# Reshaping an antibody interface on a DUF6881 protein

Let's begin with a tryptophan, the only one in our site on the DUF6881 domain-containing protein of Naumannella halotolerans. It sat on a strand, in a site that mixed hydrophobic side chains with acidic loops.

The target sequence: MAKANHYIRVRWIHEYEELPVELYSELDSQGWELRKVEVFAGGRSQAADAYGGAGDTRLGGEPVLPIDEIALDPQFKPEFVDRREFEDAWRCARRSVARWAS

The starting antibody Fv: VH: QVQLVQSGAEVKKPGASVKVSCKASGYNVSRLILHWVRQAPGQRLEWMGWIILGSAVEKYSQKFQGRVTITRDTSASTAYMELSSLRSEDTAVYYCAGSSLDGYYKRSKLYWGQGTLVTVSS VL: DIQMTQSPSTLSASVGDRVTITCRASQSVLRYLAWYQQKPGKAPKLLIYDAKSLQSGVPSRFSGSGSGTEFTLTISSLQPDDFATYYCQQGLLLPLTFGQGTKVEIK

Folding the sequences together gives this model.
């Protein structure tokens, strides 16, 4: 049973202000995103789940690659994280939304 | 599911410019990379460049640098490819094709537009 | 850029033949290799993605194999609808690159 949800953090090395520099994903056993947090330069963050997301942040339409395959592209620095680290990022992103309830 | 619809065929004279549009619809289209690929008669598919539909980030094939401009209109979910200083060798079908933005999603699967024939003749 | 080379460039075959087309990449593309079928005047039609996965609606006579640098598209029993040009495409790194094509013609 290697099928529990798991959590990754991906640092994304690029120079574009419009794109996230760090992404957190809660993944199911087949690599589908269940929740996502995008972190931008300066620390702003945006969250997404099955019901939508802040700004342009949305769940992916394809499964995420295994971590070892993500790492083959030097622009990405992936690592496993535990649920607590994901939940901290999630909570922080939810506080960043312009609307209080979001 | 993503759908890409392109503008209609065009006939141009040498030295002119052409601008082809590609409208995206479906899930999460602001997170697509839209590639422009052309195919001259009897030739292989040739990548020209890409743009991220939801942002201003774009990149061009070195072969076309200086002649191609790829732009977008985010409010219309539409990308544009403009090729200038047309020559008869630019006669081809021009395709837009979409892939996921992030390099850590599956990338081999593309969503293709129907193609736009551009004919360059005197 | 990752160079994609197909063989053969042209292949003559009869209905019912087993057809094999090879694609070689200049460096590993892992499993991120797609196969397309293209008929004159039409956009490429996706057959196989991620090297071995059959696209929805594609007949089971099409199969893909390989990983890394060498890949094969196989048509187990050629049908009249299968006379077309076939392309491989790597999806690991930008720019996306395509093989030069293999034209499958009626013998």

Every structure and binding effect here was predicted by computation, and none was measured at the bench. Numbering ran sequentially along each chain, following no antibody scheme. Each step altered the working design, meaning the best one so far.

## 1. Heavy-chain position 104

We started in CDR-H3, with Y to V at position 104, and predicted affinity was about unchanged. The tyrosine had rested against target V10, L23, V64, I70 and F76, with a backbone hydrogen bond to L65. Valine only grazed V64, while heavy-chain R31 picked up target D56. The contacts didn't explain why so much lost packing cost so little. Tyrosine stayed.

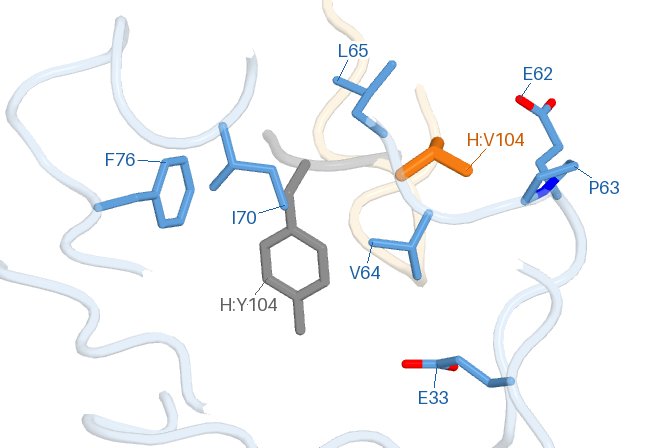
Heavy-chain Y to V at position 104, with the old side chain gray, the new one orange, and target residues including V64, I70 and F76 blue. In every panel, a dashed line is a polar contact in that particular model; the discussion ignores those that don't recur across predictions.

## 2. Heavy-chain position 106

With K to R at position 106, also in CDR-H3, the modelled interaction got stronger. Lysine had simply leaned on target P63. In a shifted pose, arginine hydrogen-bonded to that proline's backbone, lay against L65 and formed a salt bridge with E62. Its broad charged tip probably suited this acidic loop. The swap entered the working design.

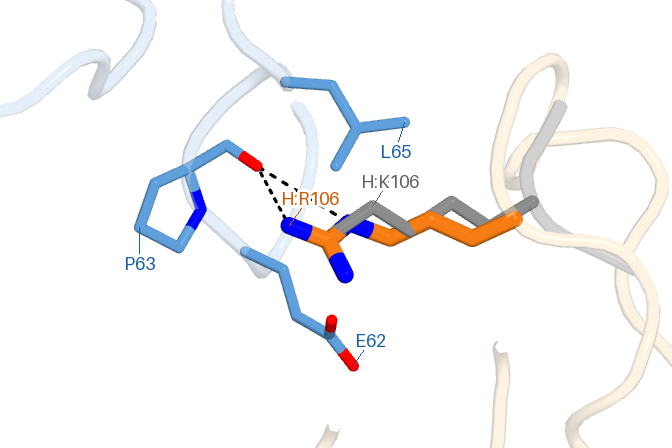
Heavy-chain K to R at position 106 beside target E62, P63 and L65, with the old binder overlaid on the new pose.

## 3. Heavy-chain position 28

In CDR-H1, N to A at position 28 was predicted to be tolerated. Asparagine had only brushed target D56, so there was perhaps little to lose. Alanine settled against that residue, while heavy-chain K109 lost its salt bridge to target E62. The swap wasn't kept.

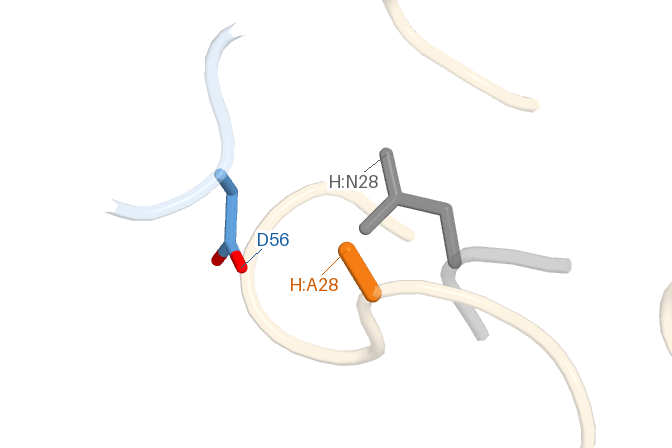
Heavy-chain N to A at position 28 beside target D56.

## 4. Heavy-chain positions 101 and 104

Two CDR-H3 swaps came together, L to Y at position 101 and Y to I at position 104, and predicted affinity was lower. Position 101 traded hydrophobic contact with target L19 for a hydrogen bond to E38. At 104, isoleucine still met our tryptophan, target W12, along with F76, but lost L23 and the hydrogen bonds to K36 and E38. The pose moved too, and neither swap could be blamed alone. Both were dropped.

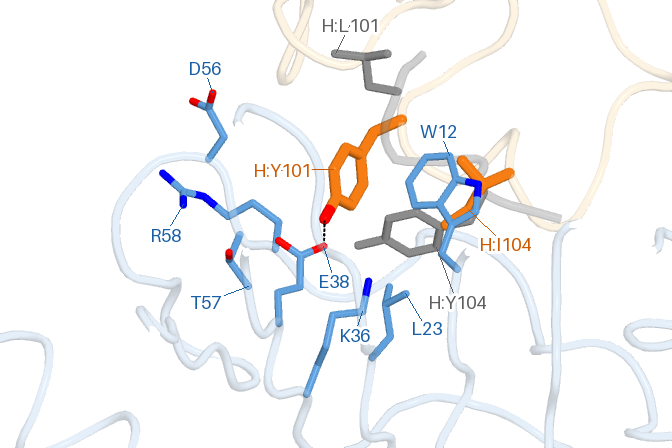
Heavy-chain L to Y at position 101 and Y to I at position 104, with target residues including W12, L23, K36 and E38.

## 5. Light-chain position 49

A framework swap, Y to E at position 49, was expected to reduce affinity. Tyrosine had lain against target E62 and hydrogen-bonded to it. Glutamate found no lasting contact, and the pose shifted. One acid plausibly made a poor partner for another, and tyrosine remained.

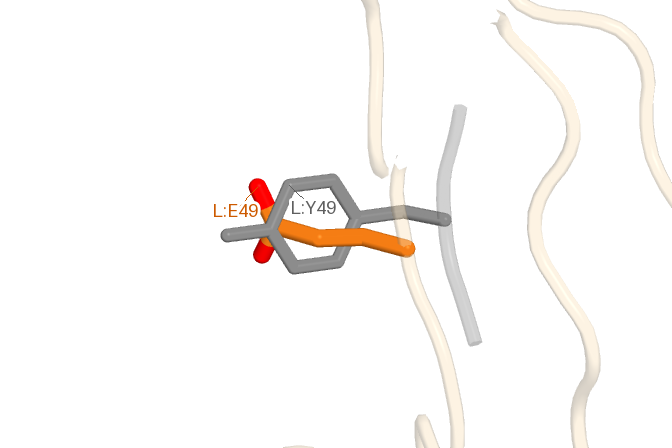
Light-chain Y to E at position 49, with the old binder overlaid on the new pose and no target residue near enough to draw.

## 6. Heavy-chain position 55

After S to V at position 55, in CDR-H2, the modelled interface deteriorated. Serine had scarcely reached target E18, whereas valine nestled against Y16, E18 and L19. But the pose changed: heavy-chain Y104 lost its hydrogen bonds to target K36 and E38, and heavy-chain Y105 left target L23. The local gain apparently came at CDR-H3's expense, so serine stayed.

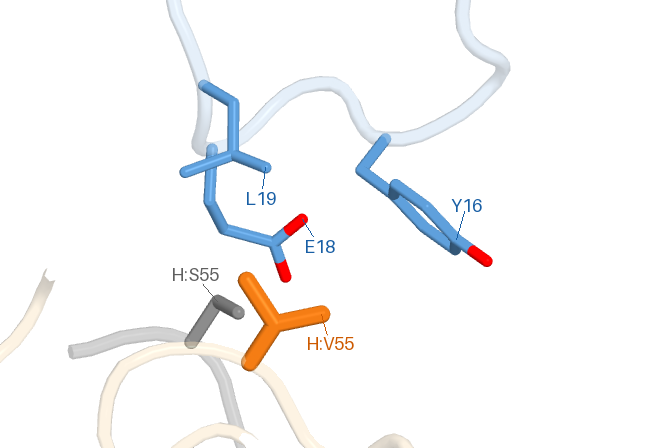
Heavy-chain S to V at position 55 near target Y16, E18 and L19, with the old binder overlaid on the new pose.

## 7. Heavy-chain position 52 and light-chain position 32

This step paired heavy-chain I to W at position 52 with light-chain Y to H at position 32, and the modelled interaction got weaker. In CDR-H2, tryptophan rested on target L19, where isoleucine had skimmed E18. In CDR-L1, histidine met target L65 and hydrogen-bonded to E69, replacing tyrosine's bond to D73. As the pose shifted, CDR-H3 again lost contacts with target K36 and L23, which may have outweighed the gains. Neither swap was retained.

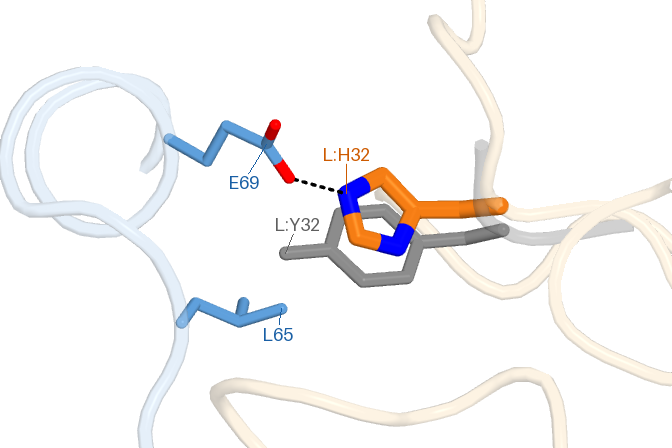
Light-chain Y to H at position 32 near target L65 and E69, with the old binder overlaid on the new pose.

## 8. Heavy-chain position 103

Back in CDR-H3, G to N at position 103 was predicted to be advantageous. Glycine had made no consistent contact, and asparagine only grazed target G61 and E62, so contacts explained little. Replacing a flexible glycine might have steadied the loop. Asparagine joined the working design.

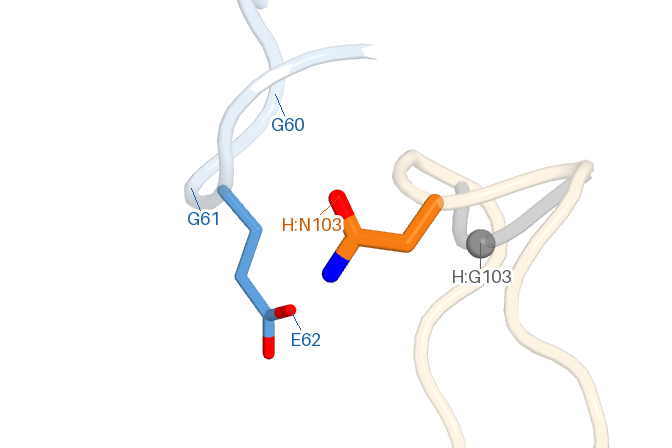
Heavy-chain G to N at position 103 beside target G60, G61 and E62.

## 9. Heavy-chain position 57

With V to L at position 57, in CDR-H2, predicted affinity was lower. Valine had lightly touched target E18, and the longer leucine lay against Y16. Heavy-chain R31 even gained a hydrogen bond to the backbone of target D56. Nothing here clearly accounted for the decline, and valine stayed.

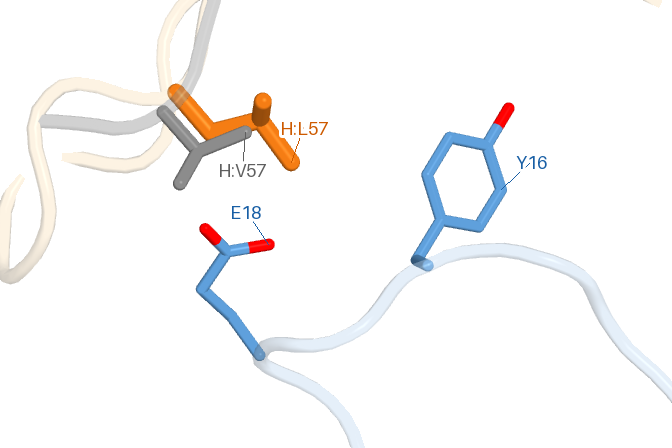
Heavy-chain V to L at position 57 near target Y16 and E18.

## 10. Heavy-chain positions 102 and 106

Together, D to A at position 102 and R to L at position 106 were predicted to be severely damaging. Alanine removed a negative charge near target E38 and made a backbone hydrogen bond to K36, which looked helpful. Leucine, though, barely reached target L65 and gave up arginine's contact with E62 and bond to P63. Losing arginine was a plausible cause, but the two CDR-H3 swaps weren't separated. Both were discarded.

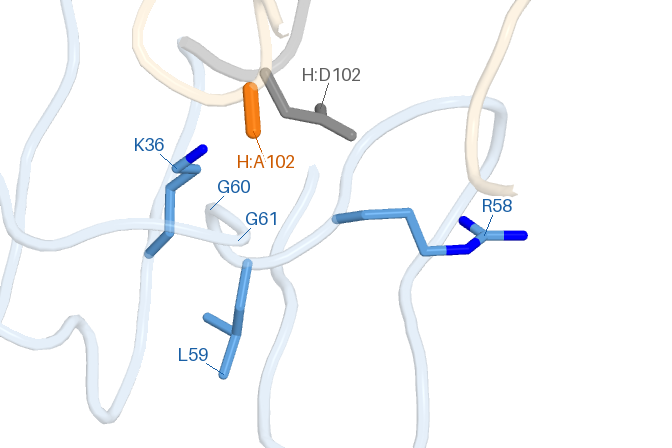
Heavy-chain D to A at position 102, with target K36 and the stretch from R58 to G61.

## 11. Heavy-chain positions 30 and 104

Next came S to R at position 30 with Y to P at position 104, and the modelled interface improved. In CDR-H1, arginine turned serine's glancing contact with target D56 into a salt bridge. Proline kept the packing against target W12, L23 and F76, without tyrosine's hydrogen bonds to K36 and E38.

Nearby, the backbone of heavy-chain D102 bonded to target K36, and its charge no longer crowded E38. Heavy-chain N103 bonded to the backbone of target E62. The new charge pair, a stiffer loop or both could have helped, and both swaps went forward.

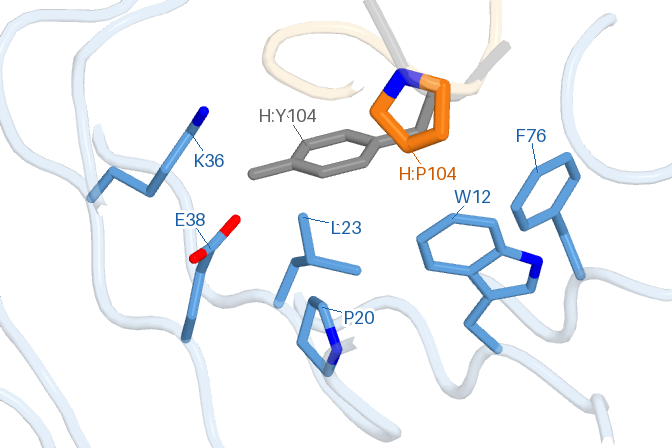
Heavy-chain Y to P at position 104 among target residues including W12, L23, K36 and F76.

## 12. Heavy-chain position 57 and light-chain position 30

Heavy-chain V to L at position 57, now with light-chain L to V at position 30, left predicted affinity about level. The heavy-chain leucine kept target Y16 but lost E18, while the CDR-L1 contact moved from target D73 to L72. Why didn't step 9's penalty recur? Either the companion swap or the changed working design might have offset it. Neither swap was adopted.

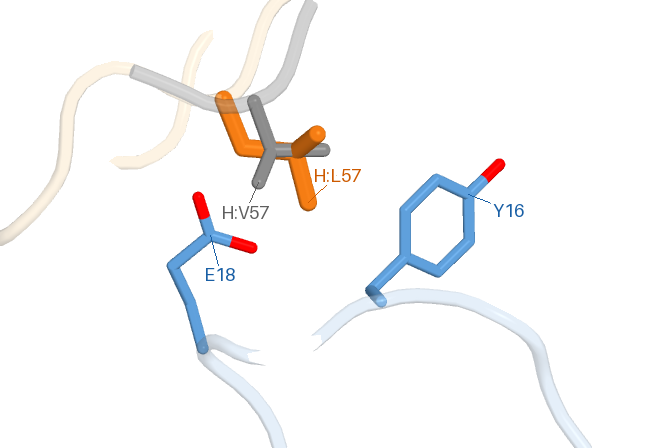
Heavy-chain V to L at position 57 beside target Y16 and E18.

## 13. Heavy-chain position 52

In CDR-H2, I to L at position 52 was expected to make little difference to affinity. Isoleucine had by now settled on target L19. Leucine only skimmed E18 and L19, and heavy-chain V57 lost target E18. Close packing here seemed dispensable, though isoleucine remained.

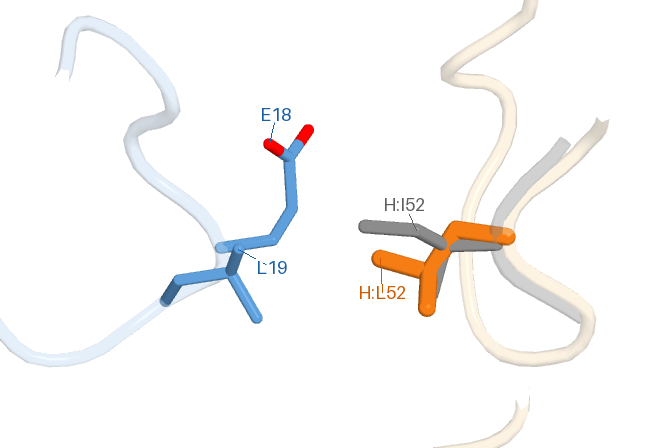
Heavy-chain I to L at position 52 near target E18 and L19.

## 14. Heavy-chain position 110

The CDR-H3 swap L to F at position 110 was predicted to be neutral. Neither side chain held a contact with the target, which probably explained it, although light-chain Y49 gained packing against target E62. The working design stood.

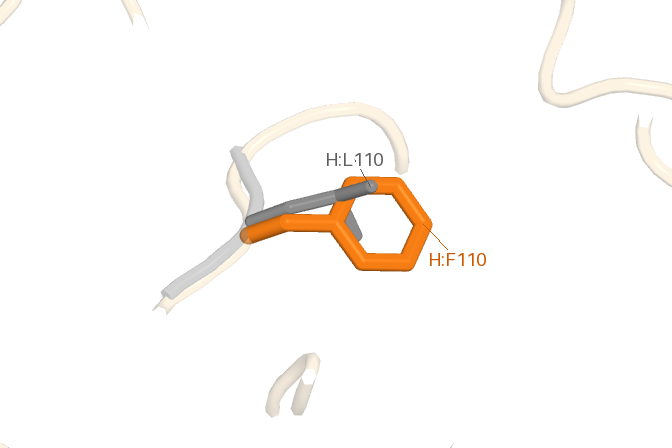
Heavy-chain L to F at position 110, with no target residue near enough to draw.

## 15. Heavy-chain positions 102 and 103

With D to A at position 102 and N to A at position 103, the modelled interaction got far weaker. Position 102 kept its backbone bond to target K36. Position 103 lost its hydrogen bond to the backbone of target E62, and heavy-chain N28 lost one to target D56. Both steep declines had involved alanine at 102, hinting that aspartate supported the loop, but that swap was never tested alone. The pair was dropped.

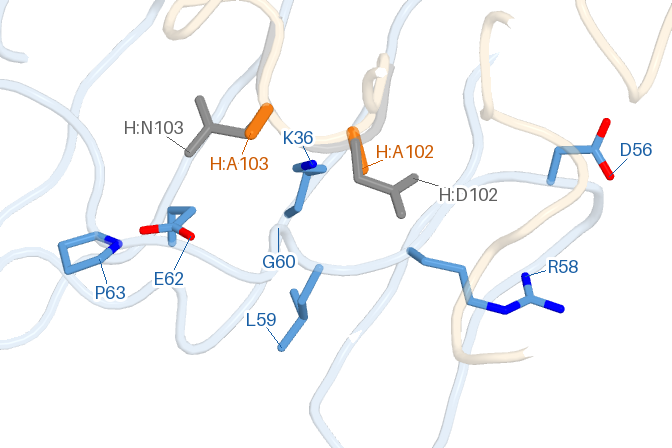
Heavy-chain D to A at position 102 and N to A at position 103, with target residues including K36, D56 and E62.

## What this target wanted

The best design came from step 11, with far higher predicted affinity than the start and a confidently modelled interface. Its swaps were all in the heavy chain: S to R at position 30, G to N at position 103, Y to P at position 104 and K to R at position 106.

Its sequence: VH: QVQLVQSGAEVKKPGASVKVSCKASGYNVRRLILHWVRQAPGQRLEWMGWIILGSAVEKYSQKFQGRVTITRDTSASTAYMELSSLRSEDTAVYYCAGSSLDNPYRRSKLYWGQGTLVTVSS VL: DIQMTQSPSTLSASVGDRVTITCRASQSVLRYLAWYQQKPGKAPKLLIYDAKSLQSGVPSRFSGSGSGTEFTLTISSLQPDDFATYYCQQGLLLPLTFGQGTKVEIK

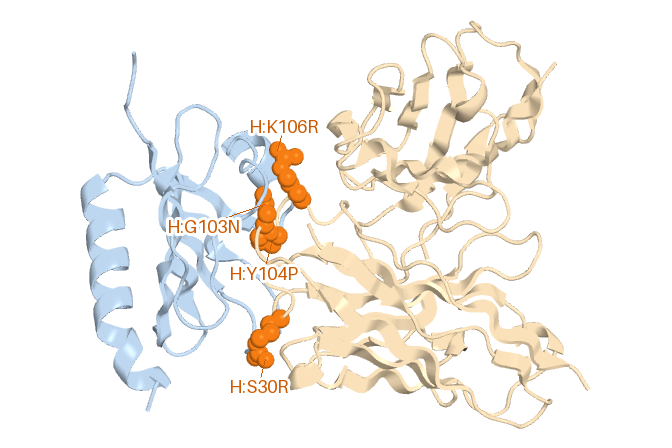
The whole final complex, with the target pale blue, the binder pale orange and the changed side chains as orange spheres.

So what did the predictions favor? At the center was a CDR-H3 laying rings on the hydrophobic patch: heavy-chain P104 on target W12, L23 and F76, and heavy-chain Y105 on target V10, V64, I70 and F76. Position 104 didn't have to be aromatic.

Around that patch, they favored positive charges and hydrogen-bond donors facing the acidic loops. Heavy-chain R106 and N103, each beneficial as a single swap, joined heavy-chain K109 and light-chain Y49 around target E62. Heavy-chain R30 and R31 paired with target D56 and E38, respectively.

The predictions argued against an acid at light-chain position 49, and against stripping heavy-chain D102 along with N103 or R106. Larger hydrophobic side chains in CDR-H2 never raised predicted affinity, even when they touched more of the target.